Researcher: The target is a HotDog ACOT-type domain-containing protein from Bacillota.

Target sequence: MIGVDRHIAAAHMVLGKDLNPHGTLFAGQAVSYMIECGFLAVQSFLHSSHIVCLGVDGLRFLRPVHKENTIQLDSLIVYAGTASVGVYVQLLIAGGGRQAAEGFVSFVCIDEQTGQSRPHGMILTSLSGNEKKLQDMYMTYKGMTR

Starting minibinder: MKKLFARAIERTLNDPSLSIDEADAILAIQLDYFKGRGMIPVTDEQMAEARANGNGHIKLAKKVLAELRS

Co-folded model of the target and the binder:
């Protein structure tokens, strides 16, 4: 049984070039930060950089992010399939305060030589009640049943 | 290889819950990851052009899918 570090946090400055005409963070840039944070969590979990993003589910923008805001991205691994990994990511304002965005990002481990999906050999154990709830949400978005 | 890329891109392209801006951003990252792994024939120039044009990653993803299926 593998004990895992399933959480990554990252901070970002919001630059003027990243703002829409209303002076808030472009949704596309926010999604980019979120996927990058999720990638780091998966890379740490698998000890591998040979992964690709399959997509995002449950993407929600809850609050605008302004230029003067400092933001934090938190990612948490909530699902480990055979070759896939599901990550919950959220974007927080003011050092982990109010949630501005959330979503689930899916990644798959690949064989560098063939480009086919490859089993990663990891399992996810000892989930808290909240982590199980997030896993259930992820599985629902993916059309999986228990 | 081609099946994995097609699956990932089509899910993003066909997801009715994503706005155009959101889909384009997700596709930008997907294309970058697949390109970086040598799995699709996308050049740095094509990626740069996609970044410079509205919905450019959506357009590029569709082009790549069409080329892989021909």
């Amino acid at each position: 049984m593998i004990g895992v570090d399933r959480h990554i946090a990252a901070a970002h400055m919001v630059l003027g070039k990243d703002l829409n005409p209303h002076g808030t963070l472009f949704a596309g840039q926010a999604v980019s930060y979120m996927i990058e944070c999720g990638f780091l969590a998966v890379q740490s979990f698998l000890h591998s950089s040979h992964i690709v993003c399959l997509g995002v589910d449950g993407l929600r923008f809850l609050r605008p992010v302004h230029k003067e805001n400092t933001i934090q991205l938190d990612s948490l691994i909530v699902y480990a399939g055979t070759a896939s990994v599901g990550v919950y990511v959220q974007l927080l304002i003011a050092g982990g305060g109010r949630q501005a965005a959330e979503g689930f990002v899916s990644f798959v481990c690949i064989d560098e030589q063939t480009g086919q999906s490859r089993p990663h050999g990891m399992i996810l154990t000892s989930l808290s009640g909240n982590e199980k709830k997030l896993q259930d949400m992820y599985m629902t978005y993916k059309g999986m049943t228990r | 290889m081609k099946k994995l890329f097609a699956r990932a891109i089509e899910r993003t392209l066909n997801d009715p819950s994503l706005s155009i801006d959101e889909a384009d951003a997700i596709l930008a990252i997907q294309l970058d990851y697949f390109k970086g792994r040598g799995m699709i024939p996308v050049t740095d120039e094509q990626m740069a052009e996609a970044r410079a044009n509205g919905n450019g990653h959506i357009k590029l993803a569709k082009k790549v899918l069409a080329e892989l299926r021909s």

Modeller: Every structure and change in binding discussed here is a prediction, not a measurement.

Researcher: The first round mutates the binder with E22T, I29A, Y33F and F34Y. Characterise the effect on binding.

Modeller: Very favourable: predicted binding improves greatly. All four sit in helix 2. Binder A29 lies against target V31 and S32, giving up isoleucine's contact with target I35, which binder F33 picks up. Binder Y34 trades packing on target V52 for a hydrogen bond to the target's C53 backbone, while binder T22 keeps target L59 but loses F61. The binder shifts, so trimming side chains may let the helix seat better, though no mutation can be credited alone. This becomes the template, the design that mutations are made on and compared with.

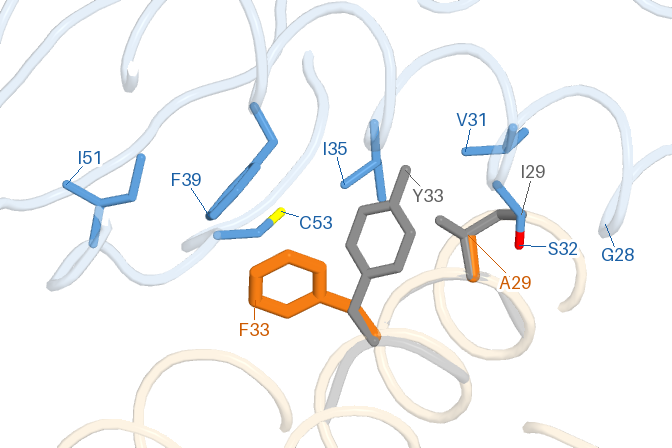
Y33F and I29A near target V31, S32, I35 and F39, with old side chains gray, new ones orange and target residues blue. Dashes in these pictures mark polar contacts in a single prediction; the text goes by what most predictions agree on, which may be fewer bonds.

Researcher: Is the D15K, A25N, R37H, R51H variant worse at binding than the template?

Modeller: Yes, it is predicted to be far worse, with no reliable placement on the target. In the template, R51 in helix 3 forms a salt bridge with target D18, bonds to the target's K17 backbone and rests on its F26. Binder R37 bonds to the backbone of target S49. Histidine, shorter and mostly uncharged, may replace neither arginine well. The template stays.

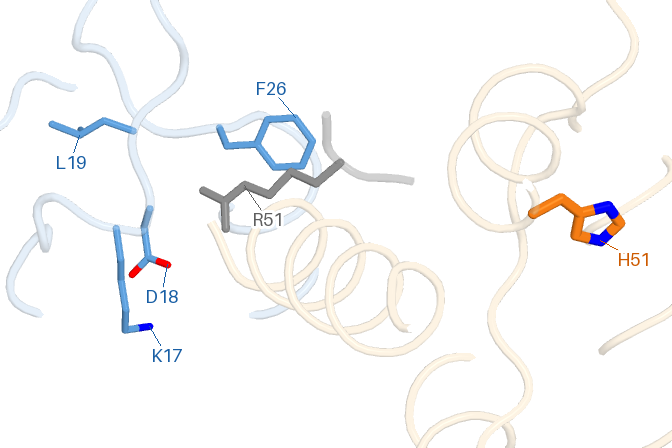
R51H beside target K17, D18, L19 and F26.

Researcher: Is binding impaired by F5Y, A25V, A29V and Y34R?

Modeller: Yes, severely in the prediction, and no clear binding mode emerges. Template A25 and A29 sit against target A27, V31 and S32, where branched valines might crowd the facing helices. Y34R also removes the tyrosine that bonds to target C53.

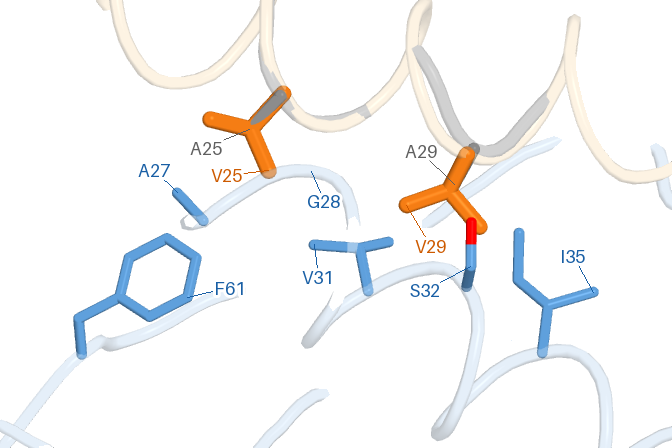
A29V and A25V near target A27, G28, V31 and S32.

Researcher: How do L4M, R11F, F33D and R37N affect binding?

Modeller: Unfavourably: modelled binding suffers, and the binder shifts. In helix 1, F11 only grazes target D57, with which arginine forms a salt bridge. Binder D33 bonds to the backbone of target C53 but gives up target I35 and F39, and binder N37 swaps the bond to target S49 for contact with I110. Losing a charge pair and placing a carboxylate on a hydrophobic patch are plausible costs.

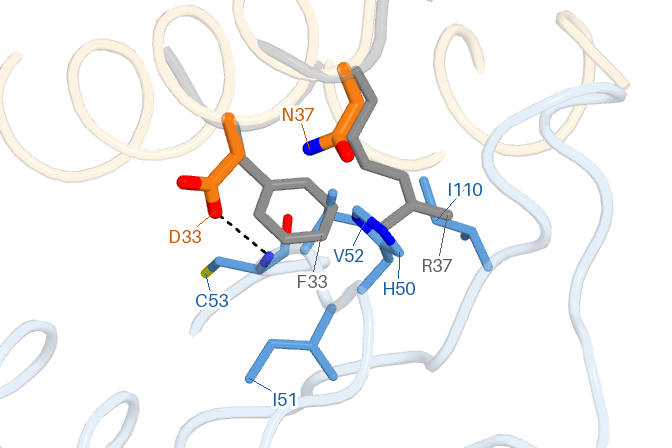
F33D and R37N near target V52, C53 and I110.

Researcher: Does the M1V, L4F, A29Q, R51N variant bind worse than the template?

Modeller: Yes, it is computed to be much worse, and its position is uncertain. Template M1 touches target I110 and G115, while template L4 covers target V52, L54 and V108. Those contacts might be disturbed, but crowding at binder position 29 or losing the salt bridge to target D18 could equally be responsible.

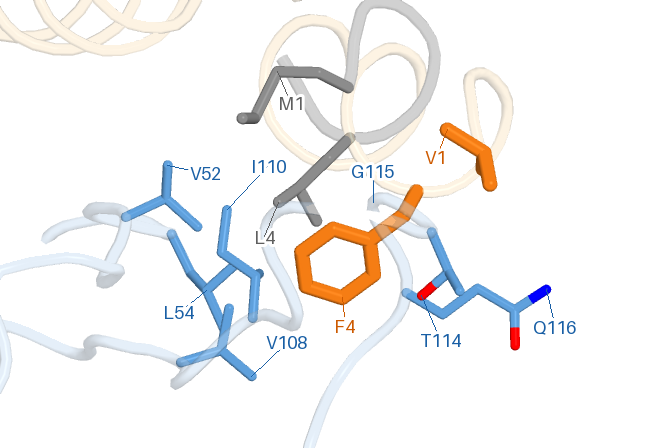
L4F and M1V near target V52, V108, I110 and G115.

Researcher: Do A8L, T22L, I26W and R37V impair binding?

Modeller: Yes, predicted binding is badly impaired, with no dependable arrangement to inspect. Template A8, T22 and I26 lie along target L54, V56 and L59. Enlarging all three may overfill that space, even though the replacements are hydrophobic.

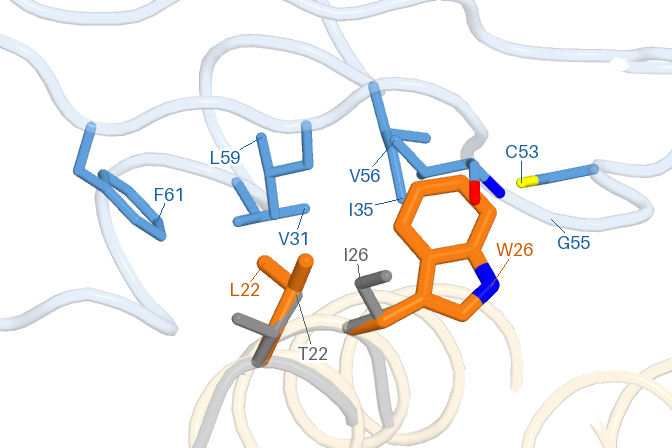
I26W and T22L near target V56, L59 and F61.

Researcher: Characterise the effect of L4F, F5D, R11K and Y34W.

Modeller: Strongly unfavourable: computed binding drops sharply, and the binder cannot be placed with confidence. Template F5 lies on target V52, a poor partner for aspartate, and tryptophan may not reproduce the bond from binder Y34 to target C53. The contributions cannot be separated.

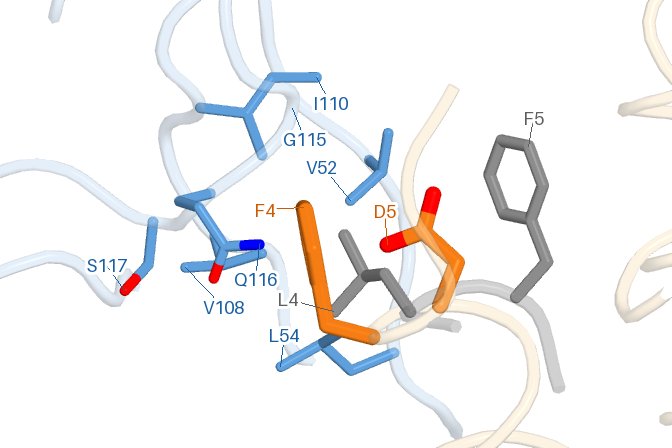
L4F and F5D near target V52, L54 and V108.

Researcher: Is the A29L, Y34I variant a poorer binder than the template?

Modeller: Yes, far poorer by prediction, without a trustworthy bound structure. Leucine probably needs more room than binder A29 has against target V31 and S32, and isoleucine's side chain cannot hydrogen bond to the backbone of target C53.

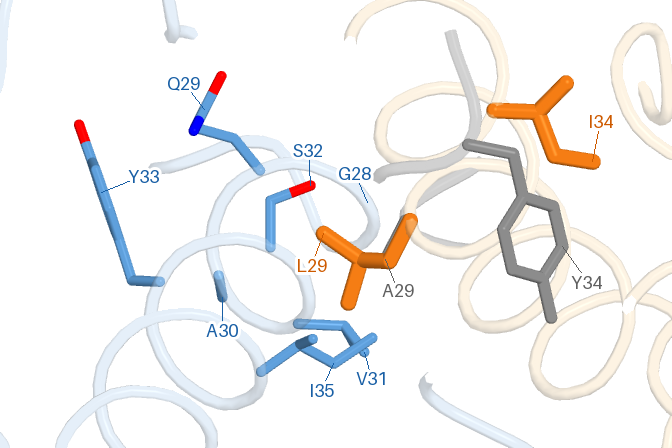
A29L and Y34I, with target G28, V31, S32 and I35.

Researcher: Is binding impaired by L4M, R11K, A29W and Q30K?

Modeller: Yes, a large loss is predicted, and the docking is unresolved. Tryptophan puts the largest side chain at the apparently tight binder position 29. Template Q30 only brushes target I35, L54 and G55, and lysine there could bring a charge into nonpolar surroundings.

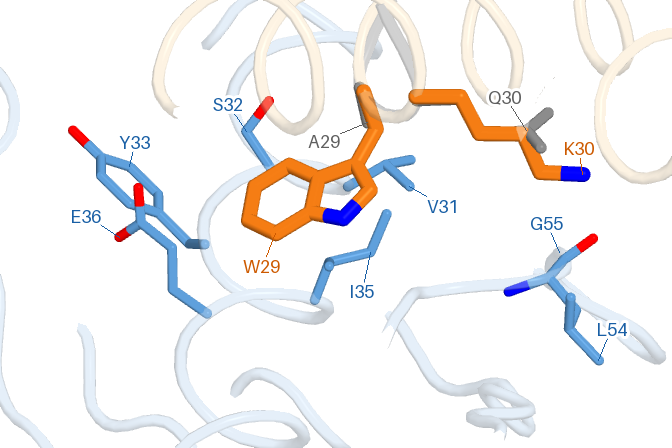
A29W and Q30K near target V31, S32, I35 and L54.

Researcher: What is the effect of A8F, A28H, F33M and R51E?

Modeller: Very unfavourable: modelled binding suffers greatly. Binder E51 loses arginine's hold on target K17, D18 and F26, perhaps repelled by the aspartate. Binder M33 loses target I35, binder F8 still meets target L54, and binder H28 finds no lasting partner. The binder also moves, and its R11 no longer pairs with target D57.

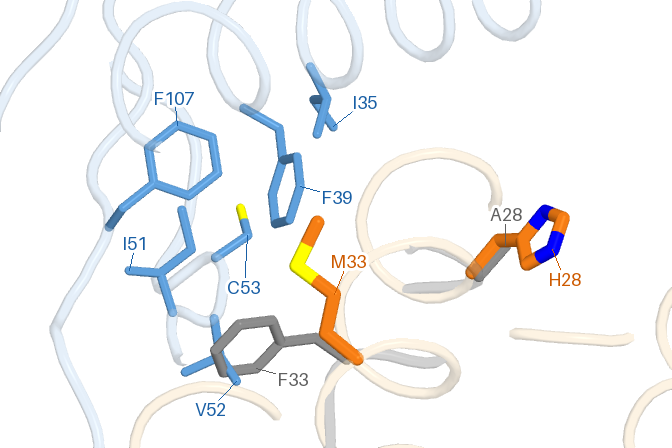
F33M and A28H, with target I35, F39, V52 and C53.

Researcher: Is the A8Y, R37T variant worse than the template?

Modeller: Yes, its predicted binding is worse. Binder Y8 reaches beyond target L54 to G55 and S106 and hydrogen bonds to target K142. However, binder T37 trades the bond to target S49 for packing on V52, the binder shifts, and its Y34 loses the bond to target C53. The added contacts apparently do not repay those losses.

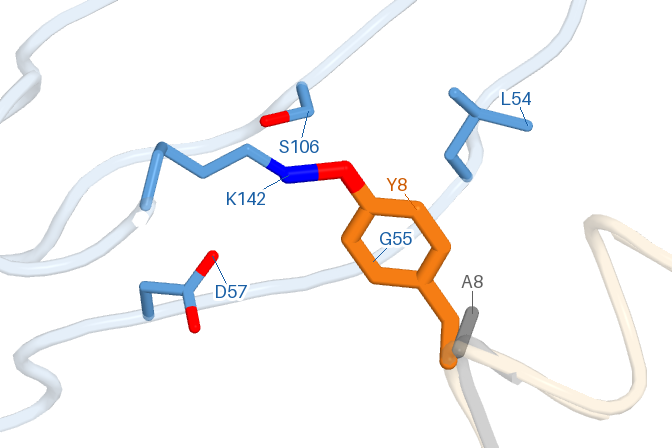
A8Y near target L54, G55, S106 and K142.

Researcher: Do L4I and R11W impair binding?

Modeller: Yes, heavily, as modelled. Binder I4 keeps target V52 and touches Q116, but leaves target L54 and V108. Binder W11 lies against target L54 and K142 in place of the salt bridge to target D57. Helix 1 may depend on that charge pair, the lost hydrophobic packing, or both.

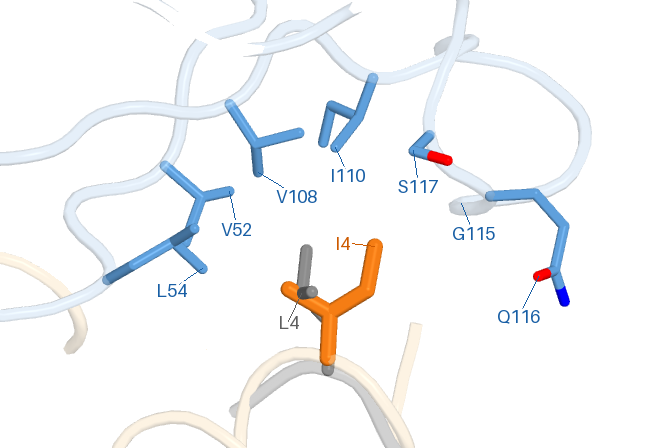
L4I near target V52, L54, V108 and Q116.

Researcher: Characterise the effect of R11K and Q30L.

Modeller: Favourable: predicted binding improves. Binder K11 preserves the salt bridge with target D57, still near the target's positive K142. Binder L30 packs against target C53, where glutamine makes little contact, and binder Y34 and M39 gain target V52 as binder F5 loses it. A better hydrophobic fit is a plausible reason, though neither mutation is isolated. Both enter the template.

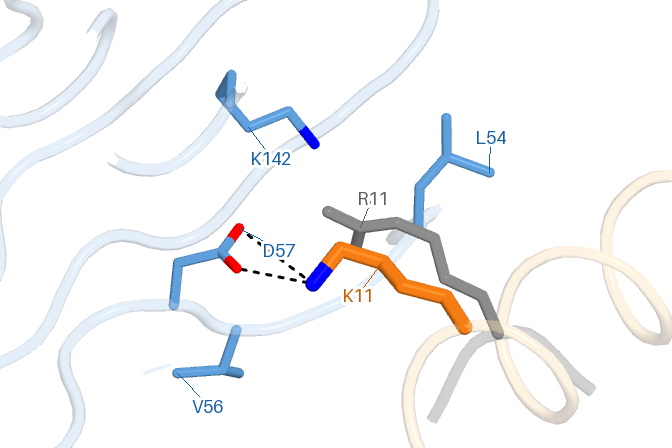
R11K near target L54, V56, D57 and K142.

Researcher: Is the F33L, H57Y variant worse at binding than this template?

Modeller: Yes, it is expected to be worse. Template F33 spans target I35, F39, V52 and C53, whereas leucine only skims I35 and C53. Binder L4 and L30 lose packing too. In helix 4, Y57 touches target F26 as histidine does, so an underfilled patch at binder position 33 seems the likelier cause.

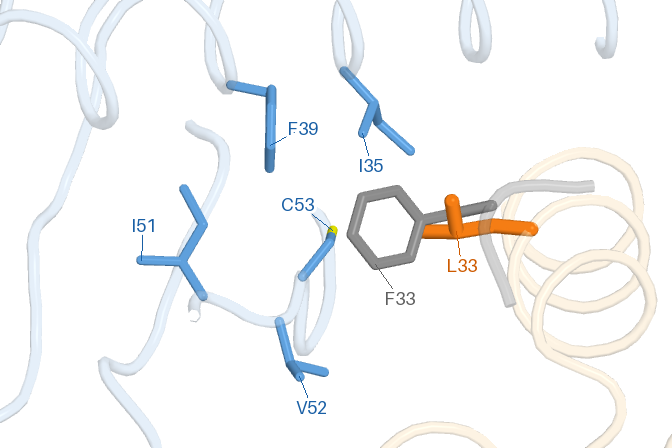
F33L near target I35, F39, V52 and C53.

Researcher: Is binding impaired by L4Y and G36K?

Modeller: Not at all; it is predicted to be enhanced. Binder Y4 keeps target V52, L54 and V108, adds I110, and hydrogen bonds to the backbone of target S117. In helix 2, K36 forms a salt bridge with target E36, where glycine has no stable contact. Binder R37 now pairs with that glutamate too, and binder K3 bonds to target Q116. Either the tyrosine's fit or the charge pairing could drive the gain, and both mutations join the template.

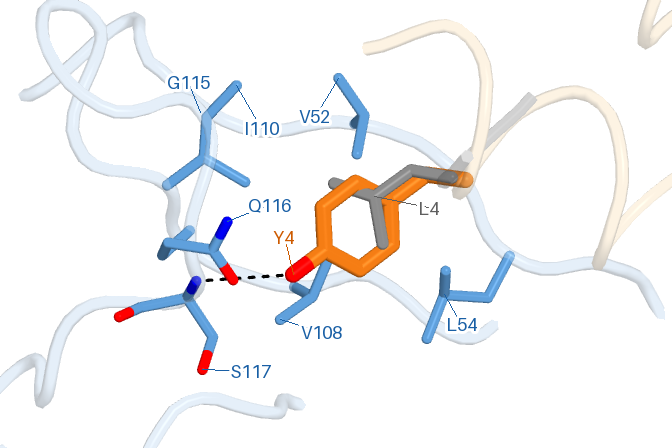
L4Y near target V52, L54, V108, I110 and S117.

Researcher: How do F33W and A48D affect binding?

Modeller: Unfavourably: computed binding suffers. Binder W33 touches the same target residues as phenylalanine, and position 48 in helix 3 has no consistent contact before or after. Binder Y4 loses target V52 and binder T22 loses target L59, so the larger ring may disturb the seating, but the contacts give no clear explanation.

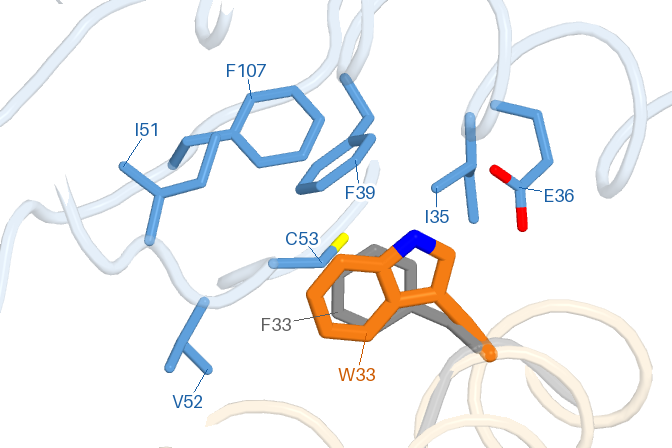
F33W near target I35, F39, V52 and C53.

Researcher: Does the R37K, R51W variant bind worse than the template?

Modeller: Yes, it is modelled as worse. Binder K37 bonds to the backbone of target S49 but loses the salt bridge with target E36 and the packing on F39. Binder W51 lies on target F26, G28 and Q29, giving up target K17 and D18. Arginine's reach and hydrogen bonding may matter at either site.

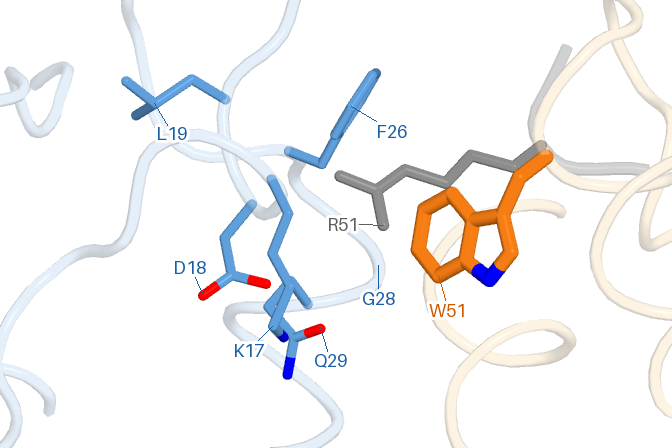
R51W near target K17, D18, F26, G28 and Q29.

Researcher: Is binding impaired by Y4K and A29M?

Modeller: Yes, predicted binding falls steeply, leaving no credible placement. Lysine replaces the ring that covers target V52, L54, V108 and I110 with a charged chain, and methionine may crowd target V31 and S32. Neither is kept.

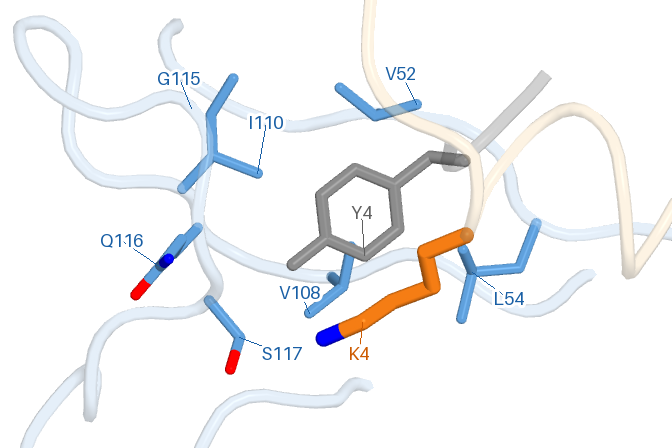
Y4K near target V52, L54, V108, I110 and S117.

Researcher: Which design is best overall?

Modeller: The template from the L4Y and G36K round, which also carries R11K, E22T, I29A, Q30L, Y33F and F34Y. It is predicted to bind far better than the start, with a confidently modelled interface.

Its sequence is: MKKYFARAIEKTLNDPSLSIDTADAILAALLDFYKKRGMIPVTDEQMAEARANGNGHIKLAKKVLAELRS

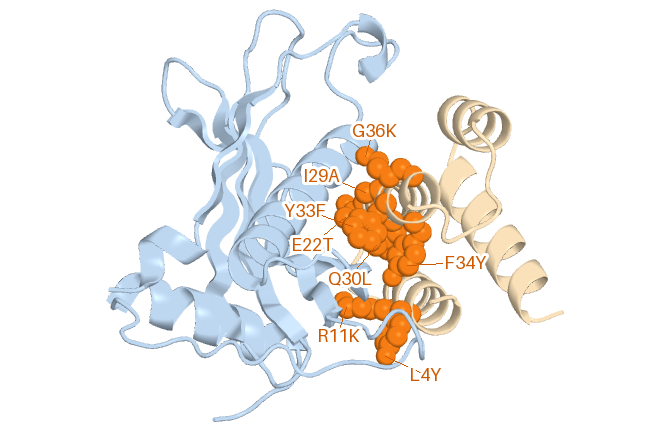
The whole final complex, with the target pale blue, the binder pale orange and side chains that differ from the start as orange spheres.

Researcher: What does this target want from a binder?

Modeller: Every round combines mutations, so the preferences at individual positions are inferences. The predictions favour a fitted hydrophobic centre on helix 2: phenylalanine at 33 against target I35, F39, V52 and C53, leucine at 30 on target C53, and tyrosine at 34 bonding to that cysteine's backbone. On helix 1, they favour tyrosine at 4, covering the patch around target V108 while bonding to the backbone of target S117.

Around this centre they favour positive side chains facing the target's acids: lysine or arginine at 11 for target D57, and lysine at 36 with arginine at 37 for target E36. Arginine also suits binder position 51, beside target K17, D18 and F26.

Where the binder lies close to the target, they favour alanine, at 8, 25 and especially 29. They disfavour bulk at those positions, charges at 4 or 33, a smaller or larger replacement for F33, and aromatic rings in place of the positive side chains at 11 and 51.